# A nanobody against an Arm DNA-binding domain

The site on this Arm DNA-binding domain-containing protein from Pseudomonadota poses a mixed chemical problem. Its strands expose small, aliphatic and aromatic residues among lysines and arginines, so a binder has to cover nonpolar surface while accommodating positive charge and exposed backbone.

Target sequence: MALTARQVETARPKEKDYKLSDERGLYLLVKTTGARYWRLKYRIAGKEKKLALGVYPDVSLAEARIKRVKR

Starting nanobody (VHH, 122 residues): QVQLVESGGGLVQAGGSLRLSCAASGSTSGINAMGWYRQAPGKQRELVAVILNFRRTNYADSVEGRSTISSDNAKNTVYLQLSSLKPEDTAVYYCNAEAFPSNPDDDIKDYWGQGTQVTVSS

Modelled complex:
């Protein structure tokens, strides 16, 4: 299920890091500190890799989705 | 690489105050969060206070109202002012920095200082 801008904006830190998944490998990592980082999960040569796309709110949900495509 | 140097710890009587400092050096341009954790003997390390994007602050419930985290305009140094100290605040206090990598293939990095002892006598 795709993320909404409201879900991203209102995400709160928890006792442990957690992820909010968008689609096609894009997710928001929410750190215990409250920092919110965009990552893209992808596979190359059979290995799963993670790409650091940016820091919310400097990079919005829409911008993160654009960065996912340009990958 | 980021190096963190803490200072300001020591022995203080209950009800007293201390100001902890943490200076970051090295490749600091990626730092997005700086903060303080503490670890008392026999306990797990716990978050005390954090400053995000050099402006937004979060505090643990146990120190809210008794602590203030702030940063220098250069954003390479953060301070933790502790007041109304209790013996329960006795711990090693560690500075932490979270850095977003310049190379997108790298992961988000955590850097830690050596720790500074805070001891609150009754």
């Amino acid at each position: 299920m795709a993320l909404t801008a409201r879900q991203v904006e209102t995400a709160r830190p928890k006792e442990k890091d957690y992820k909010l998944s968008d689609e096609r490998g894009l997710y928001l990592l929410v750190k215990t500190t409250g920092a919110r980082y965009w990552r893209l999960k992808y596979r190359i040569a059979g290995k799963e890799k993670k790409l650091a796309l940016g820091v919310y709110p400097d990079v919005s949900l829409a911008e993160a989705r654009i960065k996912r495509v340009k990958r | 690489q980021v190096q963190l140097v803490e200072s300001g710890g020591g022995l203080v009587q209950a009800g007293g105050s201390l100001r902890l400092s943490c200076a970051a050096s090295g490749s600091t341009s990626g730092i997005n969060a700086m903060g303080w954790y503490r670890q008392a003997p026999g306990k797990q390390r716990e978050l005390v206070a954090v400053i995000l994007n050099f402006r937004r602050t979060n505090y643990a419930d146990s120190v809210e109202g008794r602590s203030t985290i702030s940063s220098d305009n250069a954003k390479n140094t953060v301070y933790l002012q502790l007041s109304s100290l209790k013996p329960e605040d006795t711990a090693v206090y560690y500075c932490n920095a979270e850095a977003f990598p310049s190379n997108p293939d790298d992961d988000i990095k955590d850097y830690w200082g050596q720790g500074t002892q805070v001891t609150v006598s009754s």

Nothing here is measured in a lab: the structures are computed, and every effect is judged from a predicted interface. Numbering runs sequentially along each chain and follows no antibody scheme. All mutations are in the nanobody, and each variant is built on and compared with the working design, the best one so far.

## CDR3 and its neighbors along the strands

D105L, in CDR3, is expected to help. The original Asp105 only grazes the target's Tyr42, Lys50 and Leu51, whereas leucine packs against Leu51. A nonpolar side chain probably suits that neighbor better than a carboxylate, which is costly to strip of water. Leu105 enters the working design.

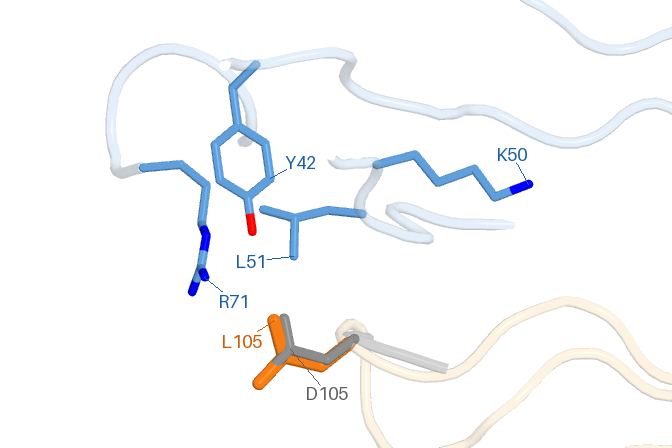
D105L beside target Tyr42, Lys50, Leu51 and Arg71, with the old side chain gray, the new one orange and target residues blue. Each close-up shows one of several predicted models, with close polar atoms joined by dashes; the discussion ignores those that don't recur across predictions.

With F100N and P104D, both in CDR3, predicted affinity is far lower. Phe100 normally covers the target's Tyr37 and the stretch from Ala52 to Val55, while Pro104 makes a backbone hydrogen bond with target Ala52. The variant has no reliable placement, perhaps because asparagine cannot replace the ring or because the loop loses proline's rigidity.

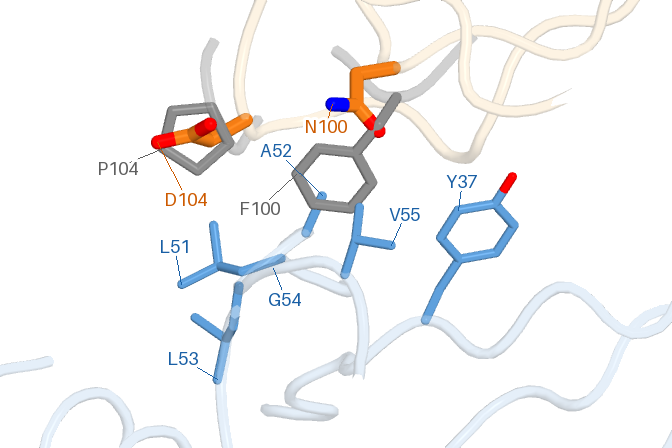
F100N and P104D laid onto the earlier design's pose, near target Tyr37 and Leu51 through Val55.

V50R in CDR2, paired with P104W, is expected to hurt badly. Val50 rests against target Thr33, and the model cannot settle on a complex once it and Pro104 are replaced. Arginine brings length and charge to a small contact, and tryptophan may disturb the backbone pairing.

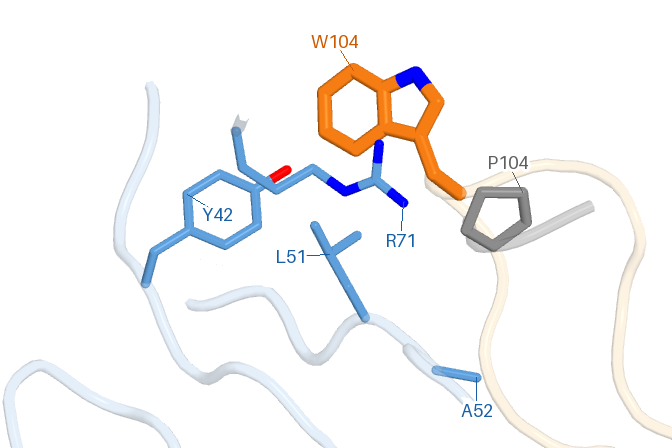
P104W with target Tyr42, Leu51, Ala52 and Arg71.

A99V leaves predicted affinity about the same. Neither side chain at this CDR3 position makes a steady target contact, and the working design keeps alanine.

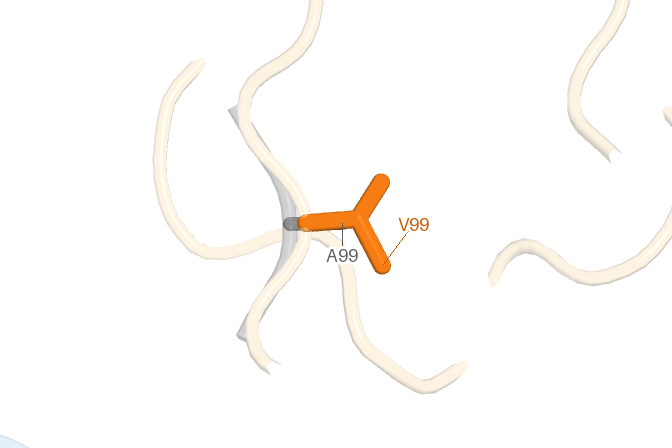
A99V, with no target residue close enough to be drawn.

Combining N32D in CDR1 with P104Y gives much lower predicted affinity. Asn32 packs against and hydrogen bonds to target Tyr37. Aspartate is similar in shape but charged, and lacks the amide donor. The binding arrangement becomes uncertain, though losing the proline could equally be responsible.

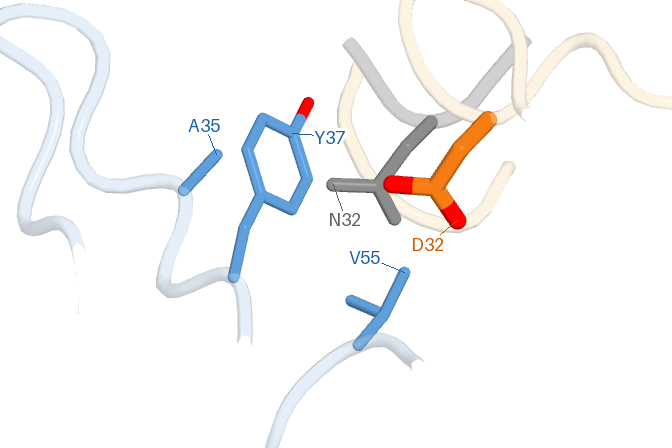
N32D with target Ala35, Tyr37 and Val55.

F100W with L105Y is expected to hurt considerably. Trp100 touches the same target residues as phenylalanine, Tyr105 reaches target Tyr42 as well as Leu51, and Pro104 gains packing on Leu51. These contacts do not explain the loss, but they show that a wider footprint need not be a better one.

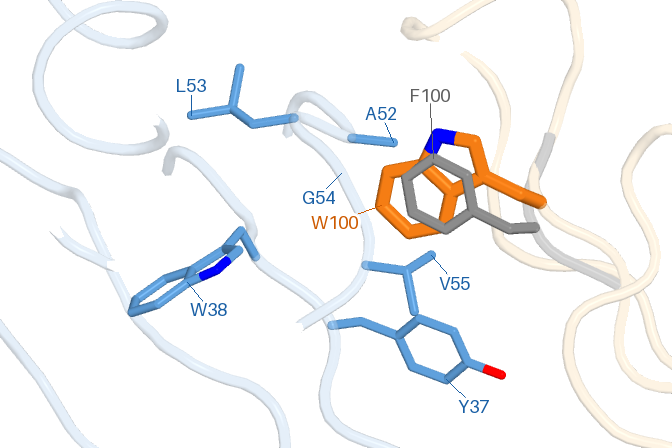
F100W with target Tyr37, Trp38 and Ala52 through Val55.

Predicted affinity falls steeply for N58Y in CDR2 together with L105W. Asn58 had hydrogen bonded to the backbone of target Thr33, and Leu105 had lain against target Leu51. No dependable complex emerges, and either larger ring might be hard to accommodate.

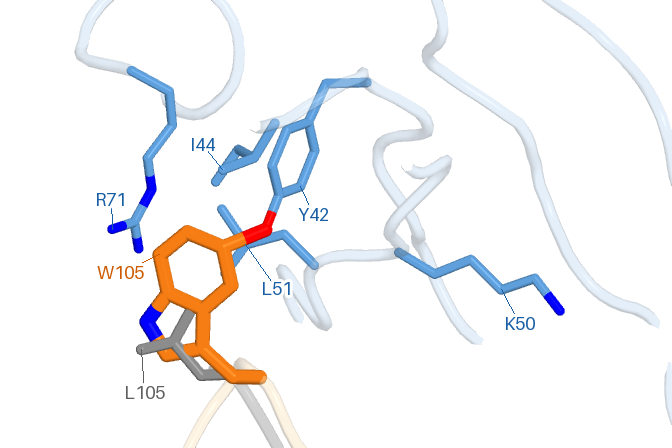
L105W with target Tyr42, Ile44, Lys50, Leu51 and Arg71.

The CDR3 pair E98Q and F100N is expected to do major harm. In the working design, Glu98 packs on target Lys31 and Tyr37, forming a salt bridge with the first and a hydrogen bond with the second. Glutamine removes that charge while asparagine removes the nearby aromatic cover, and the model no longer places the nanobody with confidence.

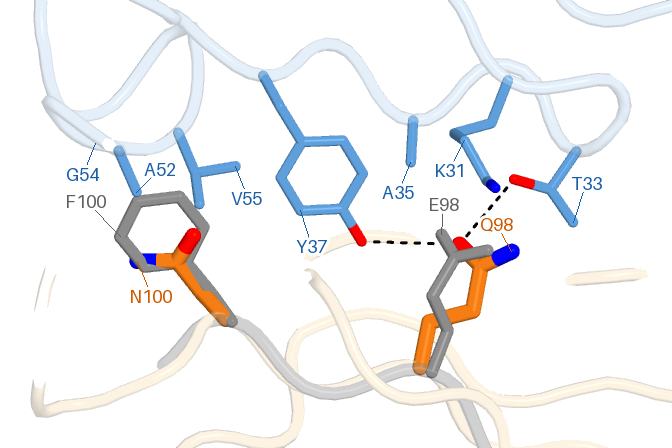
F100N and E98Q with target Lys31, Thr33, Ala35, Tyr37, Ala52, Gly54 and Val55.

## CDR2 and the surface around target Thr33

For L52W in CDR2 plus E98S, predicted affinity is much lower. Leu52 lies across target Thr33, Gly34 and Ala35, where tryptophan may be too bulky. Serine is uncharged and probably too short to reach Glu98's partners. The resulting complex is too uncertain to separate these explanations.

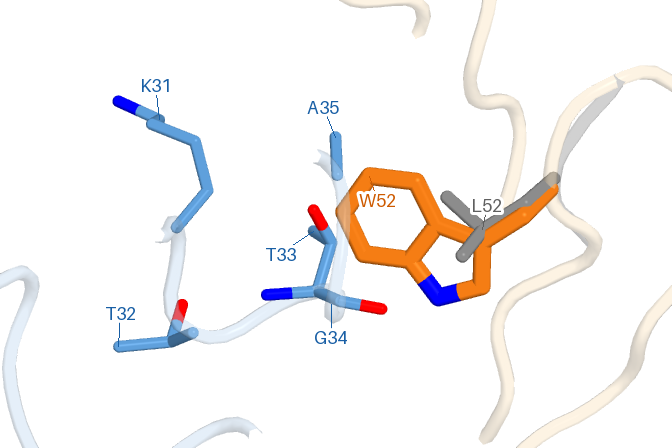
L52W laid onto the earlier design's pose, beside target Lys31 through Ala35.

R56I and N58R, both in CDR2, raise predicted affinity. Arg56 sat close to the like charge of target Arg36, while isoleucine makes no steady contact. Arg58 trades asparagine's backbone hydrogen bond for packing on target Pro13, and Glu98 gains a hydrogen bond to target Thr33. Relief of repulsion and the longer reach are both plausible causes, and both mutations are carried forward.

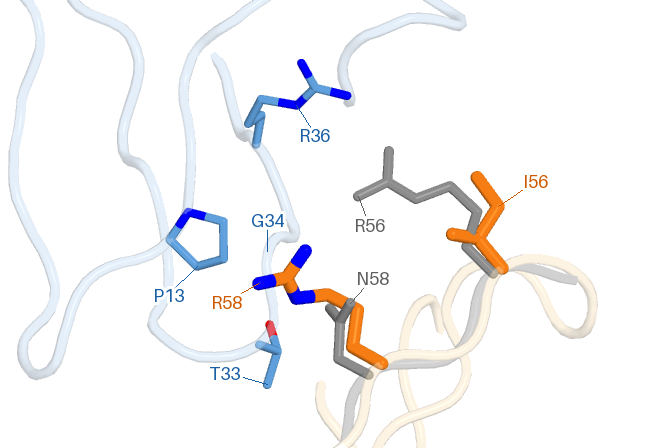
N58R and R56I with target Pro13, Thr33, Gly34 and Arg36.

## Around target Tyr37 and Ala52

N32Y with the CDR3 mutation I108V is expected to hurt severely. Asn32 and Ile108 both pack on target Tyr37, so this pair adds bulk at one contact and trims the other. The model finds no convincing fit, which suggests that the space around this ring is sensitive to shape.

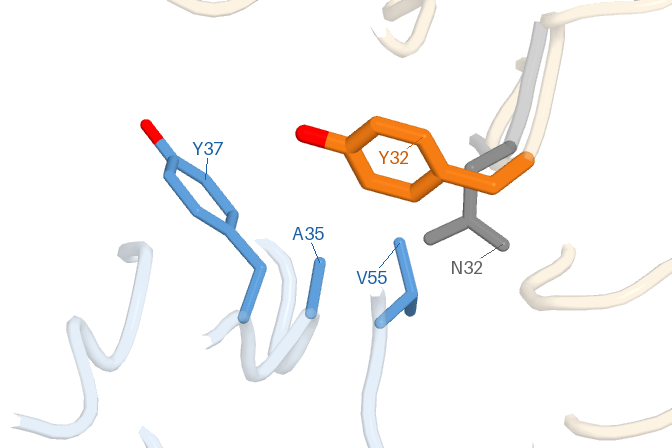
N32Y with target Ala35, Tyr37 and Val55.

A33K in CDR1 and E98D together lower predicted affinity sharply. Ala33 makes only glancing contact with target Thr33, while Glu98 hydrogen bonds to target Thr33 and Tyr37. The pose becomes unreliable: aspartate may keep the charge without the reach, or lysine may crowd a site already near target Lys31.

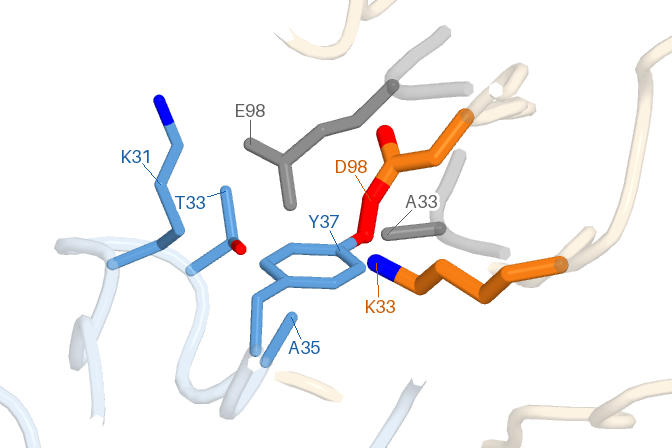
E98D and A33K with target Lys31, Thr33, Ala35 and Tyr37.

S102E, in CDR3, is expected to make little difference. Neither serine nor glutamate steadily touches the target. Nearby Pro104 picks up packing on target Leu51 and Ala52 without an overall gain, so Ser102 stays.

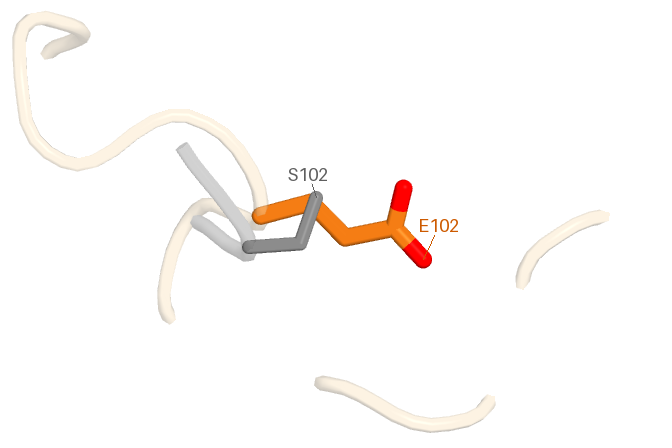
S102E, with no target residue near enough to be drawn.

Predicted affinity is far lower with N32I and P104D. Isoleucine cannot reproduce Asn32's side-chain hydrogen bond to target Tyr37. Aspartate still has a backbone carbonyl to offer target Ala52, but may hold it less firmly in position than proline does. No trustworthy pose is available to check either idea.

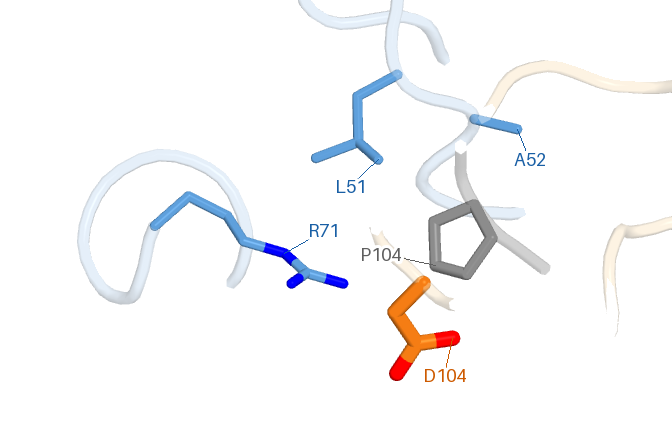
P104D with target Leu51, Ala52 and Arg71.

P104W alongside I108E is expected to hurt greatly. The proline that pairs with target Ala52 is lost, and a carboxylate replaces Ile108's nonpolar contact with target Tyr37. Placement is unresolved, so the basic residues nearby apparently do not compensate.

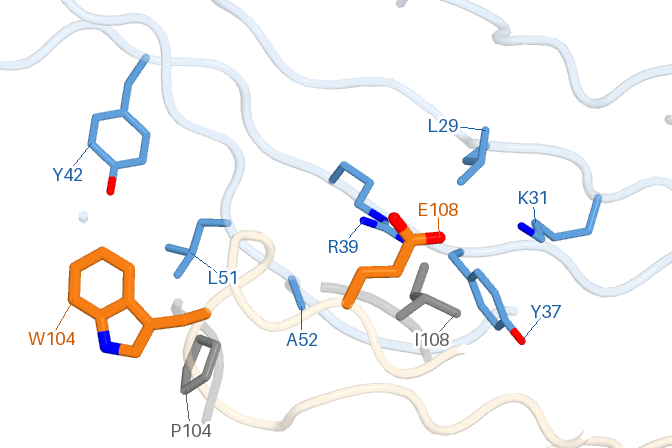
P104W and I108E with target Leu29, Lys31, Tyr37, Arg39, Tyr42, Leu51 and Ala52.

## CDR2 and the two flanks of the site

R58N and L105D, which restore two starting residues, lower predicted affinity. Asn58 only brushes target Thr33 in place of arginine's packing on Pro13, and Asp105 gives up the close contact with target Leu51. Ile56 is still present, so it does not sustain the gains by itself. The working design keeps Arg58 and Leu105.

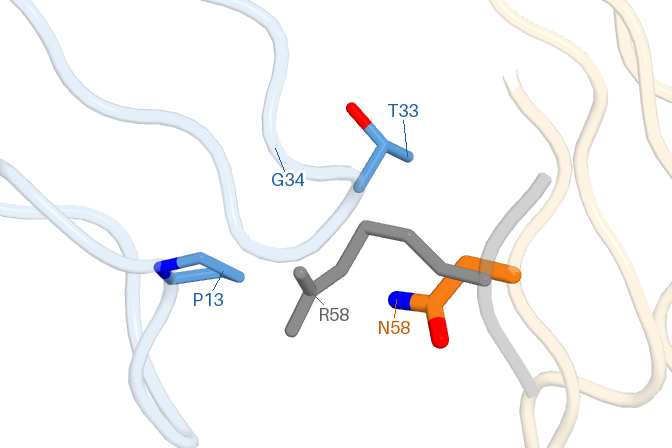
R58N with target Pro13, Thr33 and Gly34.

L52V combined with A99V is expected to help. Val52 packs only on target Ala35, where leucine also touched Thr33 and Gly34, and Val99 has no steady target contact. Because A99V alone was neutral in an earlier design, L52V is the likelier contributor. Its shorter side chain may let CDR2 sit closer, since Arg58 now also hydrogen bonds to the backbone of target Thr32 and Thr33. Both valines join the working design.

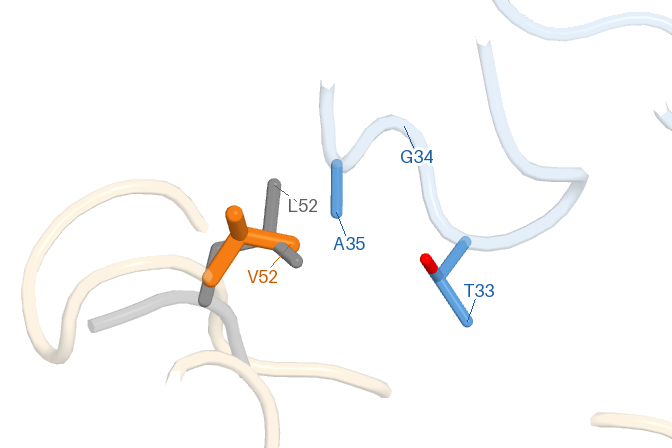
L52V with target Thr33, Gly34 and Ala35.

With R58E and F100R, predicted affinity drops a long way. Glutamate cannot donate Arg58's hydrogen bonds to the target backbone, and Arg100 puts a charge where phenylalanine covered target Tyr37, Ala52, Gly54 and Val55. Either change could explain why the model yields no clear binding mode.

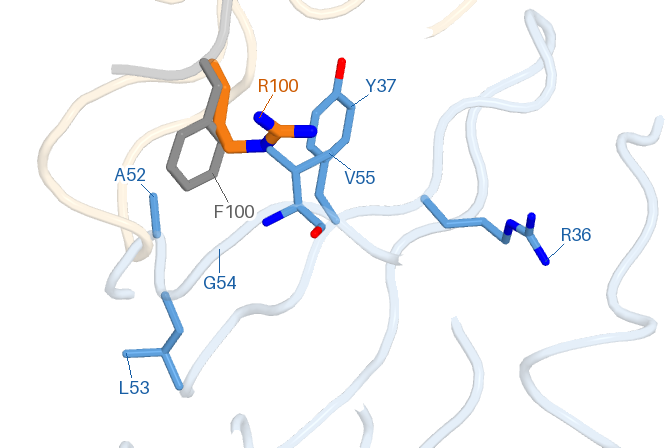
F100R laid onto the earlier design's pose, near target Arg36, Tyr37 and Ala52 through Val55.

N32D with R58M is expected to hurt heavily. Methionine might still pack on target Pro13, but its side chain offers no donor to the Thr32 and Thr33 backbone. Aspartate meanwhile alters Asn32's polar contact with target Tyr37. The complex is poorly defined, and neither mutation is kept.

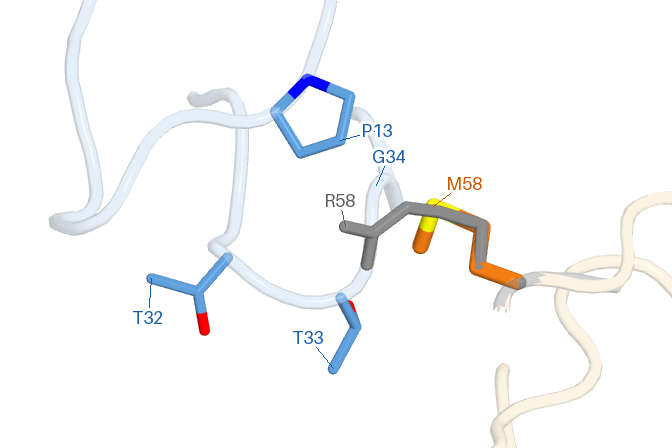
R58M laid onto the earlier design's pose, beside target Pro13, Thr32, Thr33 and Gly34.

## What the target asks of a binder

The best design overall carries L52V, R56I, N58R, A99V and D105L. Its predicted affinity is far higher than that of the starting nanobody, and its modelled interface is moderately confident.

Final sequence: QVQLVESGGGLVQAGGSLRLSCAASGSTSGINAMGWYRQAPGKQRELVAVIVNFRITRYADSVEGRSTISSDNAKNTVYLQLSSLKPEDTAVYYCNAEVFPSNPLDDIKDYWGQGTQVTVSS

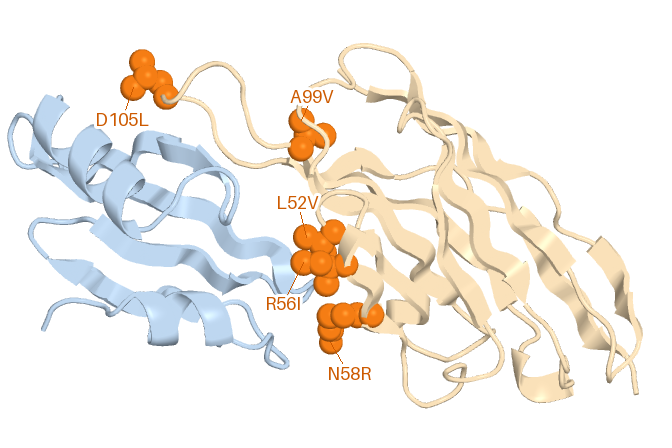
The whole final complex, with the target pale blue, the binder pale orange and side chains that differ from the start as orange spheres.

The predictions favor a closely fitted group around target Tyr37: a small amide at binder position 32, a full-length glutamate at 98, phenylalanine at 100 and a branched aliphatic side chain at 108. Along the neighboring strand, the binder's Pro101 packs on target Ala52 and Pro104 pairs with its backbone. Leu105 supplies nonpolar contact with target Leu51, the one gain demonstrated by a single mutation. Binder Asp107 forms salt bridges with target Arg39 and Lys50, though it is never varied.

In CDR2, the favored design has compact valines at 50 and 52 against target Thr33 and Ala35, no positive charge at 56 near target Arg36, and a long hydrogen-bond donor at 58 that reaches the target's Pro13 and the Thr32 and Thr33 backbone. Binder positions 99 and 102 appear tolerant of the changes tried.

The predictions disfavor variants that put larger aromatics at binder positions 52, 100 or 105, replace Phe100 with a polar residue, or alter Asn32, Glu98 or Pro104. Every such loss comes from a pair of mutations, so these warnings apply most firmly to the combinations tested.